# Shaping a minibinder for ribose-5-phosphate isomerase

The target is ribose-5-phosphate isomerase from Lactobacillus.

Target sequence: MRKISAISELAFTKLKAHDQICLGGGSNVFDLAKKIKEENLPIKLYSPSELTRLNCAEIGLNVQSINEATHFDLAFDGADSVDENLNALKSNGGIHFFEKLAAERASEYILLVPGQKVTKELSPAVQLCIEVAADAAESVLTFCKEKDLQAQIRQGVAVASFARSPLGNYLIDINSKTWKNIDQLNQELLALNGVVSSSYFHNLVTSIITTNKQNKSIEIKKGE

Starting binder: GDGVDIELSIDADGNLHAVVDAKRDGDLRITVYNPAGDSTTVEDARAPLEALGNFFDAIQDDVIEEFLEIYEENDGDLDVLQQLIIDFLN

Computed backbone of the complex, before any changes:
């Protein structure tokens, strides 16, 4: 069996028998899932991601929808960018609505990220993603234009259409040269009628597991 | 104050802990996992110094190497390393 990442090895040490564990997406989370299967740990597994549920089923793990539980002891996920205050952008997957539900139900919401994604400020190379009802998409585009922000409705990949979230909504990707004002921007976007959720995770992440330049596993937690 | 305070310790499993208090949104707790369960090395002590340099824009690479040299010369005494960091940041 291929050796799993040091990040996933550390994440595994946090699991306790009979825990309710939520698994998000990404390679570190899938490595954690493989370790759970290998060790046959008696835990209950859930995911906000249909893809994670399908991939885990292929390796013999029964992973349920988050709708089957109202609380998780631990939830693990990846991220596209994490800042020094443990705020995060989780933009590329387009399922941040479900990921935020998982985070809100978790006692600990732990991001498994490589060290280069953890920086002083959120990376402007990562877009802010807004999930919006299709009929309200023009309101978001107009708002962004008035603020001189580049914004586009996400295109489908294998289908000649706009991408749709699992709820059937559009995803609008917003680019900026800096995210220093993201708190206010996020609040204003969420206030527009028809906006469902955003990819900006504020006050949801309790810790990250990452590596330093020497590939040593480190955990960074916010204090109480 | 604007000062940064740090406490370094080793737990019963051999993991290095750094508790960093920057006097703002509470402390940050950095744990360097030691999967072998052996004694903490110079490279284990490097991780919290690098985190401070990379995440918080403090302690540059040349200072890190100087602190690790002193740490090693003092038989891996975490209290010495801790005091070096505190003095440097304040």
């Amino acid at each position: 069996m291929r050796k799993i990442s040091a990040i996933s090895e550390l994440a595994f040490t946090k699991l306790k028998a009979h825990d309710q564990i939520c698994l998000g997406g990404g390679s570190n989370v899938f490595d954690l899932a493989k370790k759970i299967k290998e060790e046959n740990l008696p835990i209950k597994l859930y995911s906000p991601s249909e893809l994670t549920r399908l991939n885990c089923a292929e390796i013999g793990l029964n992973v349920q929808s988050i709708n089957e539980a109202t609380h998780f002891d631990l939830a693990f996920d990846g991220a596209d960018s994490v800042d020094e205050n443990l705020n995060a952008l989780k933009s590329n997957g387009g399922i941040h609505f479900f990921e935020k539900l998982a985070a809100e139900r978790a006692s600990e919401y732990i991001l498994l990220v490589p060290g280069q994604k953890v920086t002083k400020e959120l990376s402007p190379a990562v877009q802010l993603c807004i999930e919006v009802a299709a009929d309200a998409a023009e309101s978001v585009l107009t708002f962004c234009k008035e603020k001189d922000l580049q914004a586009q409705i996400r295109q489908g990949v294998a289908v000649a259409s706009f991408a749709r979230s699992p709820l059937g909504n559009y995803l609008i990707d917003i680019n900026s040269k800096t995210w220093k004002n993201i708190d206010q921007l996020n609040q204003e976007l969420l206030a527009l009628n028809g906006v469902v959720s955003s990819s900006y995770f504020h006050n949801l992440v309790t810790s990250i597991i990452t590596t330093n330049k020497q590939n040593k596993s480190i955990e960074i937690k916010k204090g109480e | 104050g604007d000062g940064v305070d740090i406490e370094l310790s080793i737990d019963a499993d051999g993991n290095l802990h750094a508790v960093v208090d920057a006097k703002r949104d509470g402390d940050l707790r950095i744990t360097v996992y030691n999967p072998a369960g052996d004694s903490t090395t110079v490279e284990d002590a490097r991780a919290p110094l690098e985190a401070l340099g990379n995440f918080f824009d403090a302690i540059q690479d040349d200072v890190i190497e100087e602190f690790l040299e002193i740490y090693e010369e003092n038989d891996g005494d975490l209290d010495v390393l801790q005091q070096l960091i505190i003095d440097f940041l304040n």

All structures and binding effects described here are predicted by computation, and none has been measured.

## 1. S39D

Problem: What does replacing a binder loop serine with negatively charged aspartate do?

Solution: With S39D, the modelled interaction gets much stronger. The starting binder has no reliable placement on the target, and D39 makes no lasting contact, so the contacts leave the gain unexplained. This candidate becomes the reference, the design that further mutations build on.

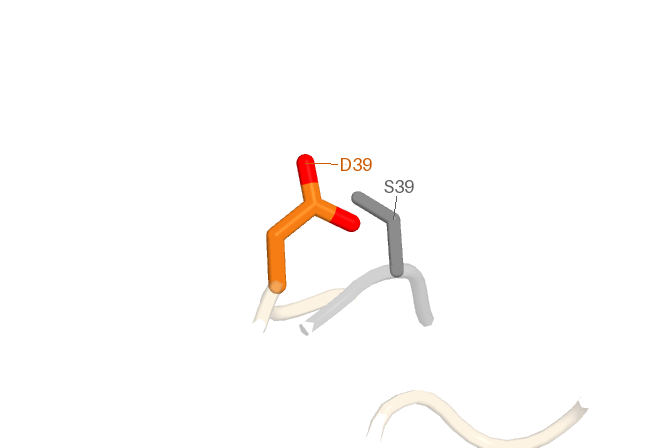
S39D, with the old side chain gray and the new one orange; target residues, blue in these close-ups, are too distant to appear here. Each close-up shows one of several predicted models, with close polar atoms joined by dashes; the text follows the consensus of the predictions, so the two can differ.

## 2. R29T, D44L, N54R

Problem: How does one strand mutation combine with two in the binder's first helix?

Solution: R29T, D44L and N54R make the modelled interaction much weaker, leaving no dependable binding position. In the reference, R29 pairs backbones with target K221, D44 forms a salt bridge with target K216, and N54 hydrogen-bonds to target E84. Leucine cannot form that bridge, though this candidate isolates no single cause.

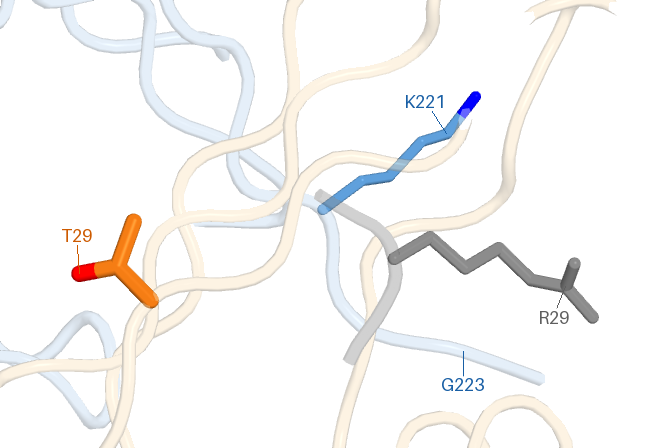
R29T laid onto the reference pose, beside target K221 and G223.

## 3. D27P, R29T, N54R

Problem: What if R29T and N54R come with a loop proline instead?

Solution: The modelled interaction gets stronger with D27P, R29T and N54R, and all three carry forward. P27 and T29 preserve backbone hydrogen bonds to target G223 and K221, and the proline also rests against that glycine. R54 loses the hydrogen bond to target E84 but lies against both it and target K120, while binder A47 meets target I218. The comparison casts suspicion on D44L in the previous candidate, although D27P also differs.

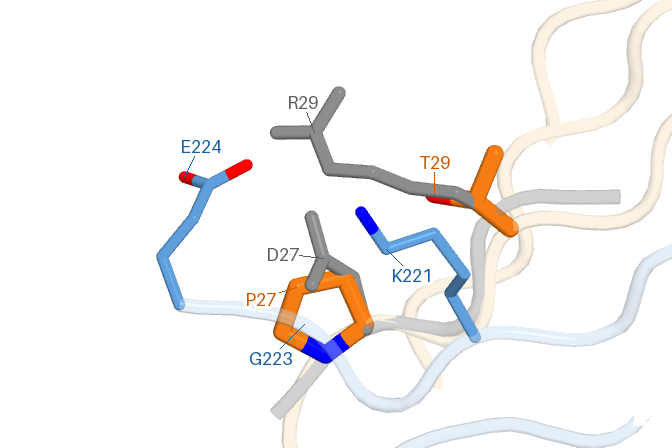
D27P and R29T with target K221, G223 and E224.

## 4. A51V

Problem: What happens when an alanine in the first helix grows into valine?

Solution: A51V weakens the modelled interaction. Valine reaches target I220, where alanine had no steady partner, but binder V32 and N34 lose their packing around target K216 and I218. The branched side chain may shift how the binder sits, at a cost its new contacts cannot repay.

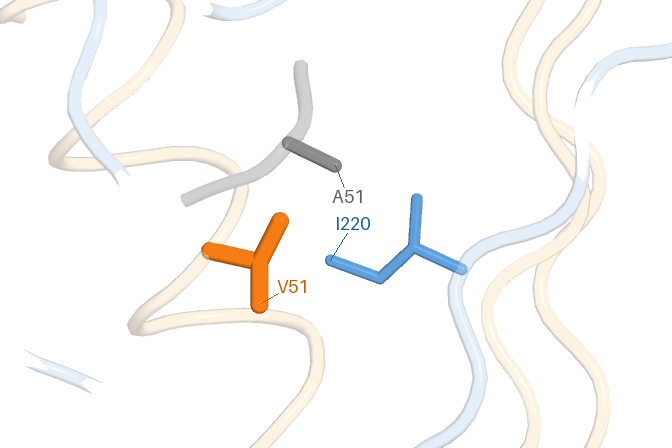
A51V beside target I220.

## 5. T31S, E43Q, D57N

Problem: How do three conservative swaps play out?

Solution: Together, T31S, E43Q and D57N leave the modelled interaction much weaker. S31 retains the backbone bond to target E219, but Q43 and N57 lose glancing contacts with target Q214 and K120, and binder V32 leaves target I218. Threonine's preference for strands or the two lost charges may matter; the contacts hardly explain so large a drop.

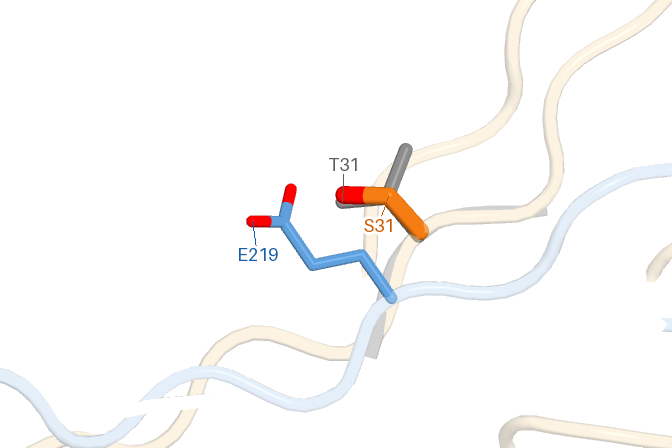
T31S beside target E219.

## 6. V32L, N34W, D57W

Problem: What comes of larger side chains in the third strand and two loops?

Solution: V32L, N34W and D57W greatly weaken the modelled interaction, and the binder's placement becomes uncertain. V32 had nestled against target K216 and I218, N34 had hydrogen-bonded to that lysine, and D57 had grazed target K120. Crowding is a plausible cause.

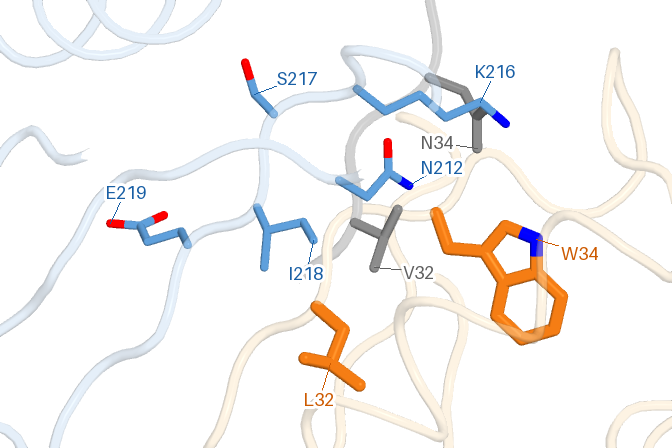
V32L and N34W laid onto the reference pose, near target N212 and K216 through E219.

## 7. G76D

Problem: Does it matter if a loop glycine without a target partner becomes aspartate?

Solution: G76D makes the modelled interaction much weaker. D76 has no steady partner either, yet binder V32 and N34 let go of target K216 while E43 and F55 gain contacts. The effect looks indirect: perhaps the loop needs a backbone shape that glycine adopts more easily.

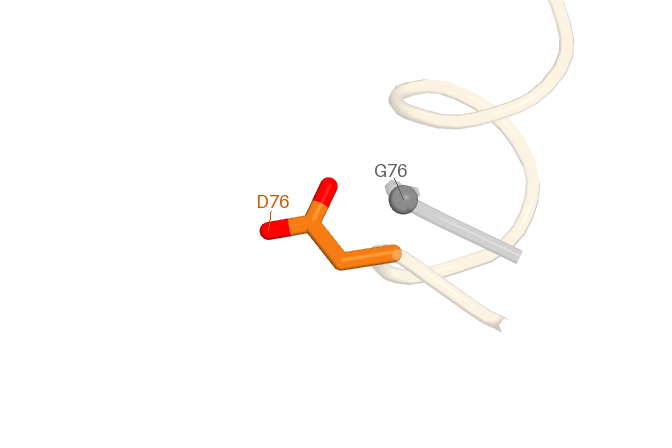
G76D, with no target residue near enough to draw.

## 8. P27Y, T29W, T31Y

Problem: How do aromatic rings fare along the binder's pairing edge?

Solution: The modelled interaction is far weaker with P27Y, T29W and T31Y, and no convincing complex emerges. These positions had bonded through their backbones to target G223, K221 and E219. Large rings add nothing to such bonds and may obstruct the close approach they require.

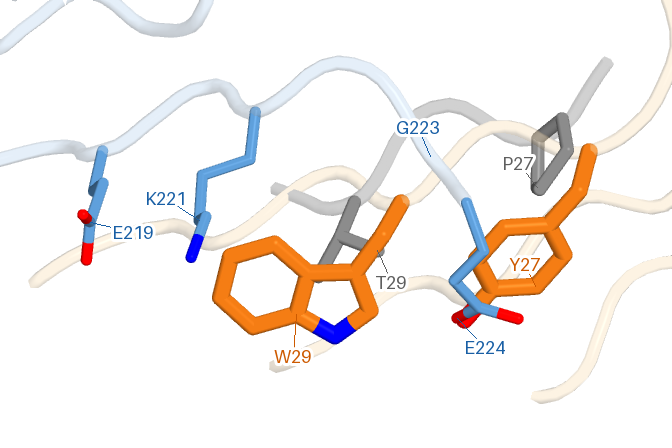
P27Y and T29W laid onto the reference pose, near target E219, K221, G223 and E224.

## 9. L28G, A47L, F55I

Problem: What follows from reshaping three nonpolar side chains?

Solution: L28G, A47L and F55I weaken the modelled interaction sharply, leaving no reliable pose. Glycine removes the side chain that lay against target I220 and K222. Leucine adds bulk where A47 met target I218, and isoleucine replaces a ring that brushed target N85. Any of these could contribute.

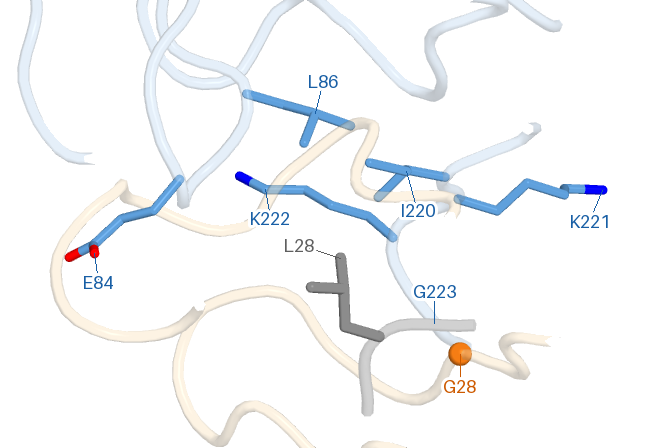
L28G laid onto the reference pose, near target E84, L86 and I220 through G223.

## 10. V19D, D25M, G26D

Problem: What if a loop's negative charge moves one position along, and the second strand gains another?

Solution: V19D, D25M and G26D strengthen the modelled interaction and join the reference. Previously unengaged, the loop now places M25 against target E84, while D26 makes a backbone hydrogen bond to target N85 and a salt bridge with target K222. Neighboring binder R24 also pairs with target E84. These gains seem to outweigh hydrogen bonds lost at binder Y33 and N34. D19 has no steady contact, and its share is unknown.

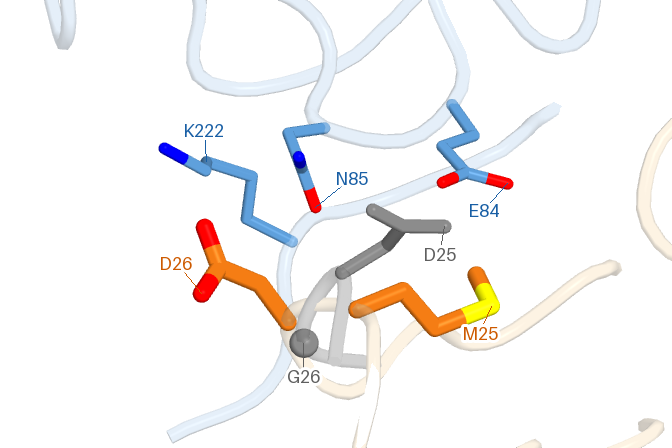
G26D and D25M near target E84, N85 and K222, with the old binder laid onto the new pose.

## 11. M25R, Y33V, E50W

Problem: How do an added positive charge, a removed ring and a new ring combine?

Solution: M25R, Y33V and E50W give a much weaker modelled interaction. R25 forms a salt bridge with target E84, but binder R24 loses its own. V33 gives up tyrosine's hydrogen bonds to target K14 and E219. W50 spreads across target G115 and T211 through K213, but loses the hydrogen bond to target N212. Broader packing apparently fails to offset the combined losses.

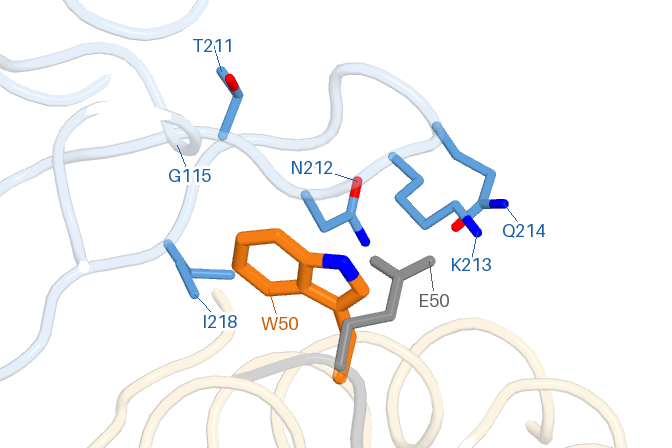
E50W among target G115, T211 through Q214, and I218.

## 12. E50Q

Problem: Does binder position 50 need its charge?

Solution: E50Q leaves the modelled interaction about the same. Glutamine keeps the hydrogen bond and packing with target N212 and adds a bond to target Q214. A neutral polar group seems sufficient, but the reference retains E50.

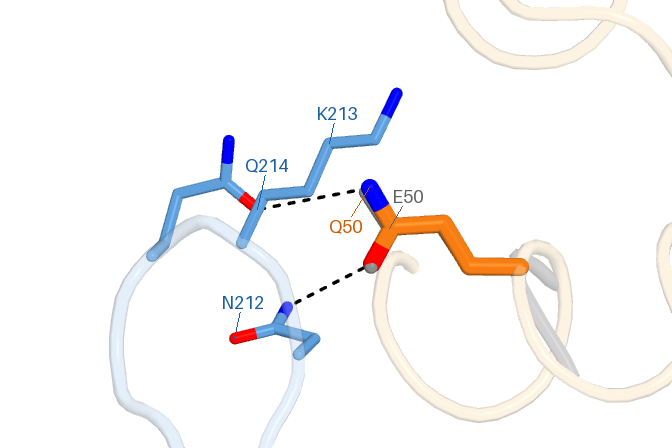
E50Q with target N212, K213 and Q214.

## 13. R54W

Problem: What does tryptophan do in place of this helix arginine?

Solution: With R54W, the modelled interaction is essentially unchanged. Arginine's hydrogen bond to the target V118 backbone gives way to packing against target G115, V118, T210 and I220, plus a backbone bond with target K120. Binder D26, I30 and E50 each lose packing, which may cancel the gain. R54 stays.

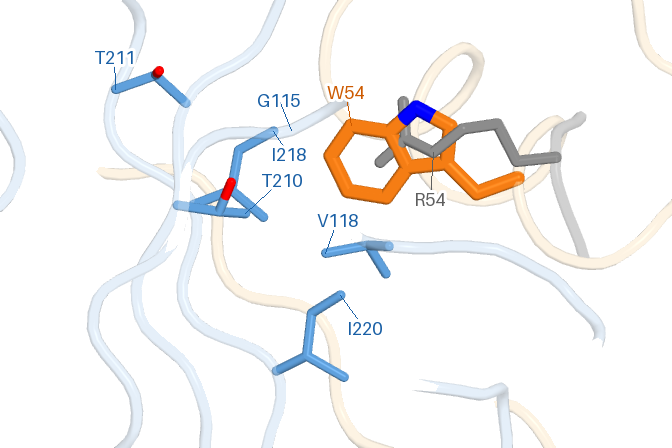
R54W among target G115, V118, T210, T211, I218 and I220.

## 14. P48L

Problem: What happens when a proline in the first helix becomes leucine?

Solution: P48L makes the modelled interaction stronger and is carried forward. Neither residue steadily touches the target, but binder A47 now meets target K216, A51 meets target I218, and Y33 regains a backbone bond with target S217. Proline lacks the backbone hydrogen that helices use, so replacing it may help this helix settle.

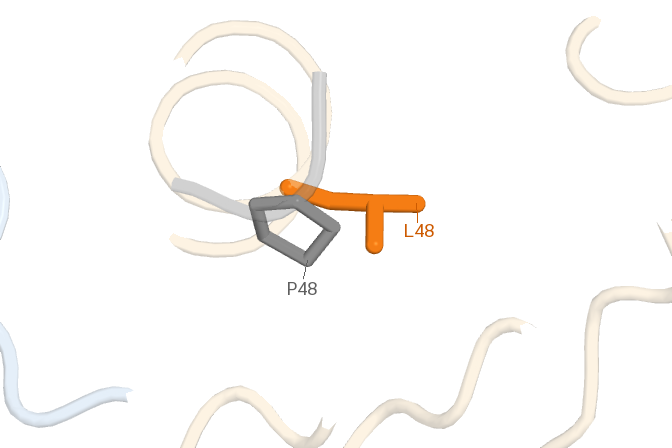
P48L, with no target residue near enough to draw.

## 15. D44S

Problem: How does the binder respond to serine at a salt-bridging position?

Solution: The modelled interaction holds roughly steady with D44S. Serine only grazes target K216, but binder D39 takes over the salt bridge, which may compensate. Losing D44's charge therefore seems insufficient to explain the earlier D44L candidate. The reference keeps D44.

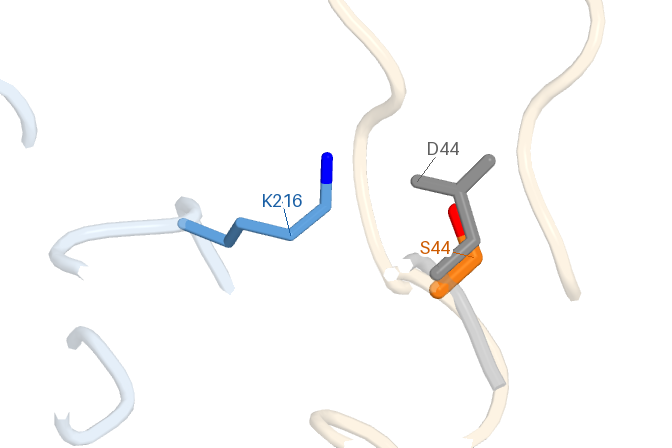
D44S beside target K216.

## 16. L28F, E43I, F55L

Problem: What if leucine and phenylalanine trade places while a helix glutamate turns nonpolar?

Solution: L28F, E43I and F55L make the modelled interaction much weaker. F28 keeps target I220 but loses target L86, and I43 loses faint contacts with target Q214 and K216. F55 had covered target E84, V118, T119 and I220, whereas L55 reaches only the first. Shape probably matters here as well as hydrophobicity, though no mutation is isolated.

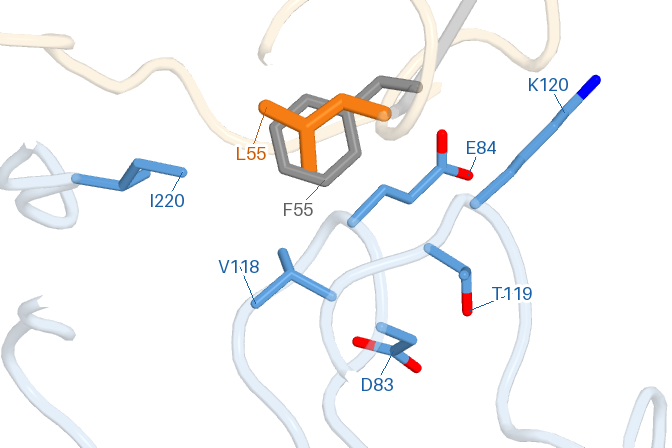
F55L near target D83, E84, V118 through K120, and I220.

## 17. Y33V

Problem: What does Y33V do on its own?

Solution: Y33V barely changes the modelled interaction. Valine loses the hydrogen bonds to target K14 and E219, but keeps packing against target L10 and S217 and the backbone bond to the latter. This suggests that candidate 11 suffered from its other mutations or their combination, although the reference has since gained P48L. Y33 remains.

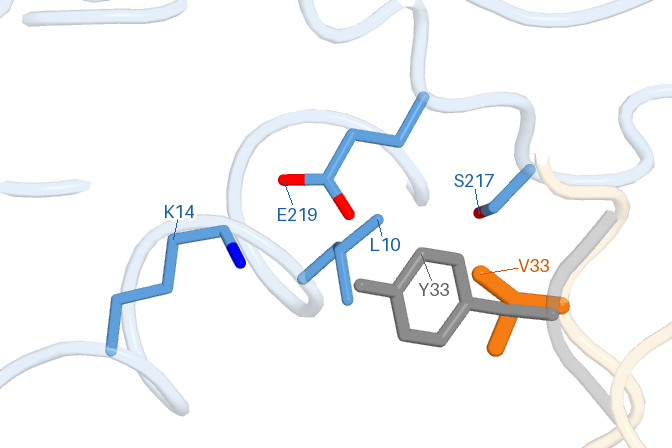
Y33V with target L10, K14, S217 and E219.

## 18. L28D

Problem: How does aspartate compare with leucine in the third strand?

Solution: L28D weakens the modelled interaction greatly, and no trustworthy pose remains. Leucine had rested against target L86 and I220. Aspartate probably sacrifices that packing while bringing a charge to a nonpolar patch.

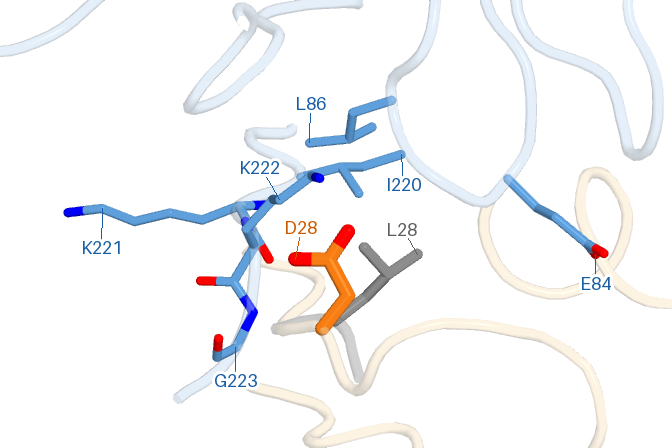
L28D laid onto the reference pose, near target E84, L86 and I220 through G223.

## The final design and what the target wants

Candidate 14 is the best overall, with a much stronger modelled interaction than the start and a confidently predicted interface. It carries V19D, D25M, G26D, D27P, R29T, S39D, P48L and N54R.

Final binder: GDGVDIELSIDADGNLHADVDAKRMDPLTITVYNPAGDDTTVEDARALLEALGRFFDAIQDDVIEEFLEIYEENDGDLDVLQQLIIDFLN

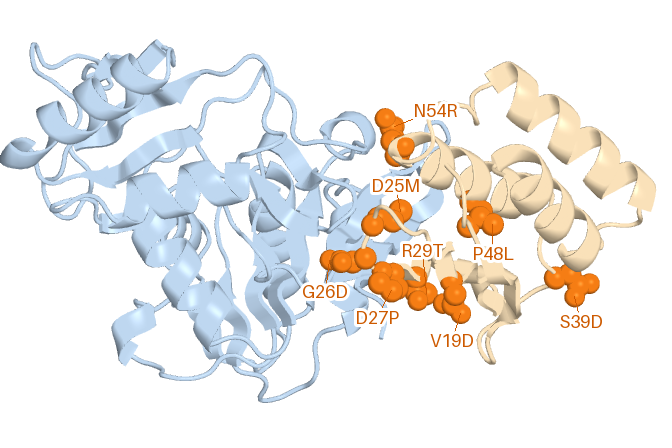
The final complex, with the target pale blue, the binder pale orange and side chains that differ from the start as orange spheres.

The predictions favor a binder edge whose backbone, at positions 27, 29, 31 and 33, pairs with target G223, K221, E219 and S217. Proline at 27 and threonines at 29 and 31 suit it, while 33 accepts tyrosine or valine. Beside this edge, they favor leucine at 28 against target L86 and I220. In the helix, they favor small alanine at 51 and leucine over proline at 48; A47 and F55 also fit, though neither is tested alone.

Polar contacts surround this core: binder R24 with target E84, D26 with target K222, D61 with target K213, and an aspartate at 44 or 39 with target K216. Position 50 can offer glutamate or glutamine to target N212, and 54 accepts arginine or tryptophan.

The predictions disfavor aspartate at 28 or 76, valine at 51, and several bulky replacements at once along the pairing edge.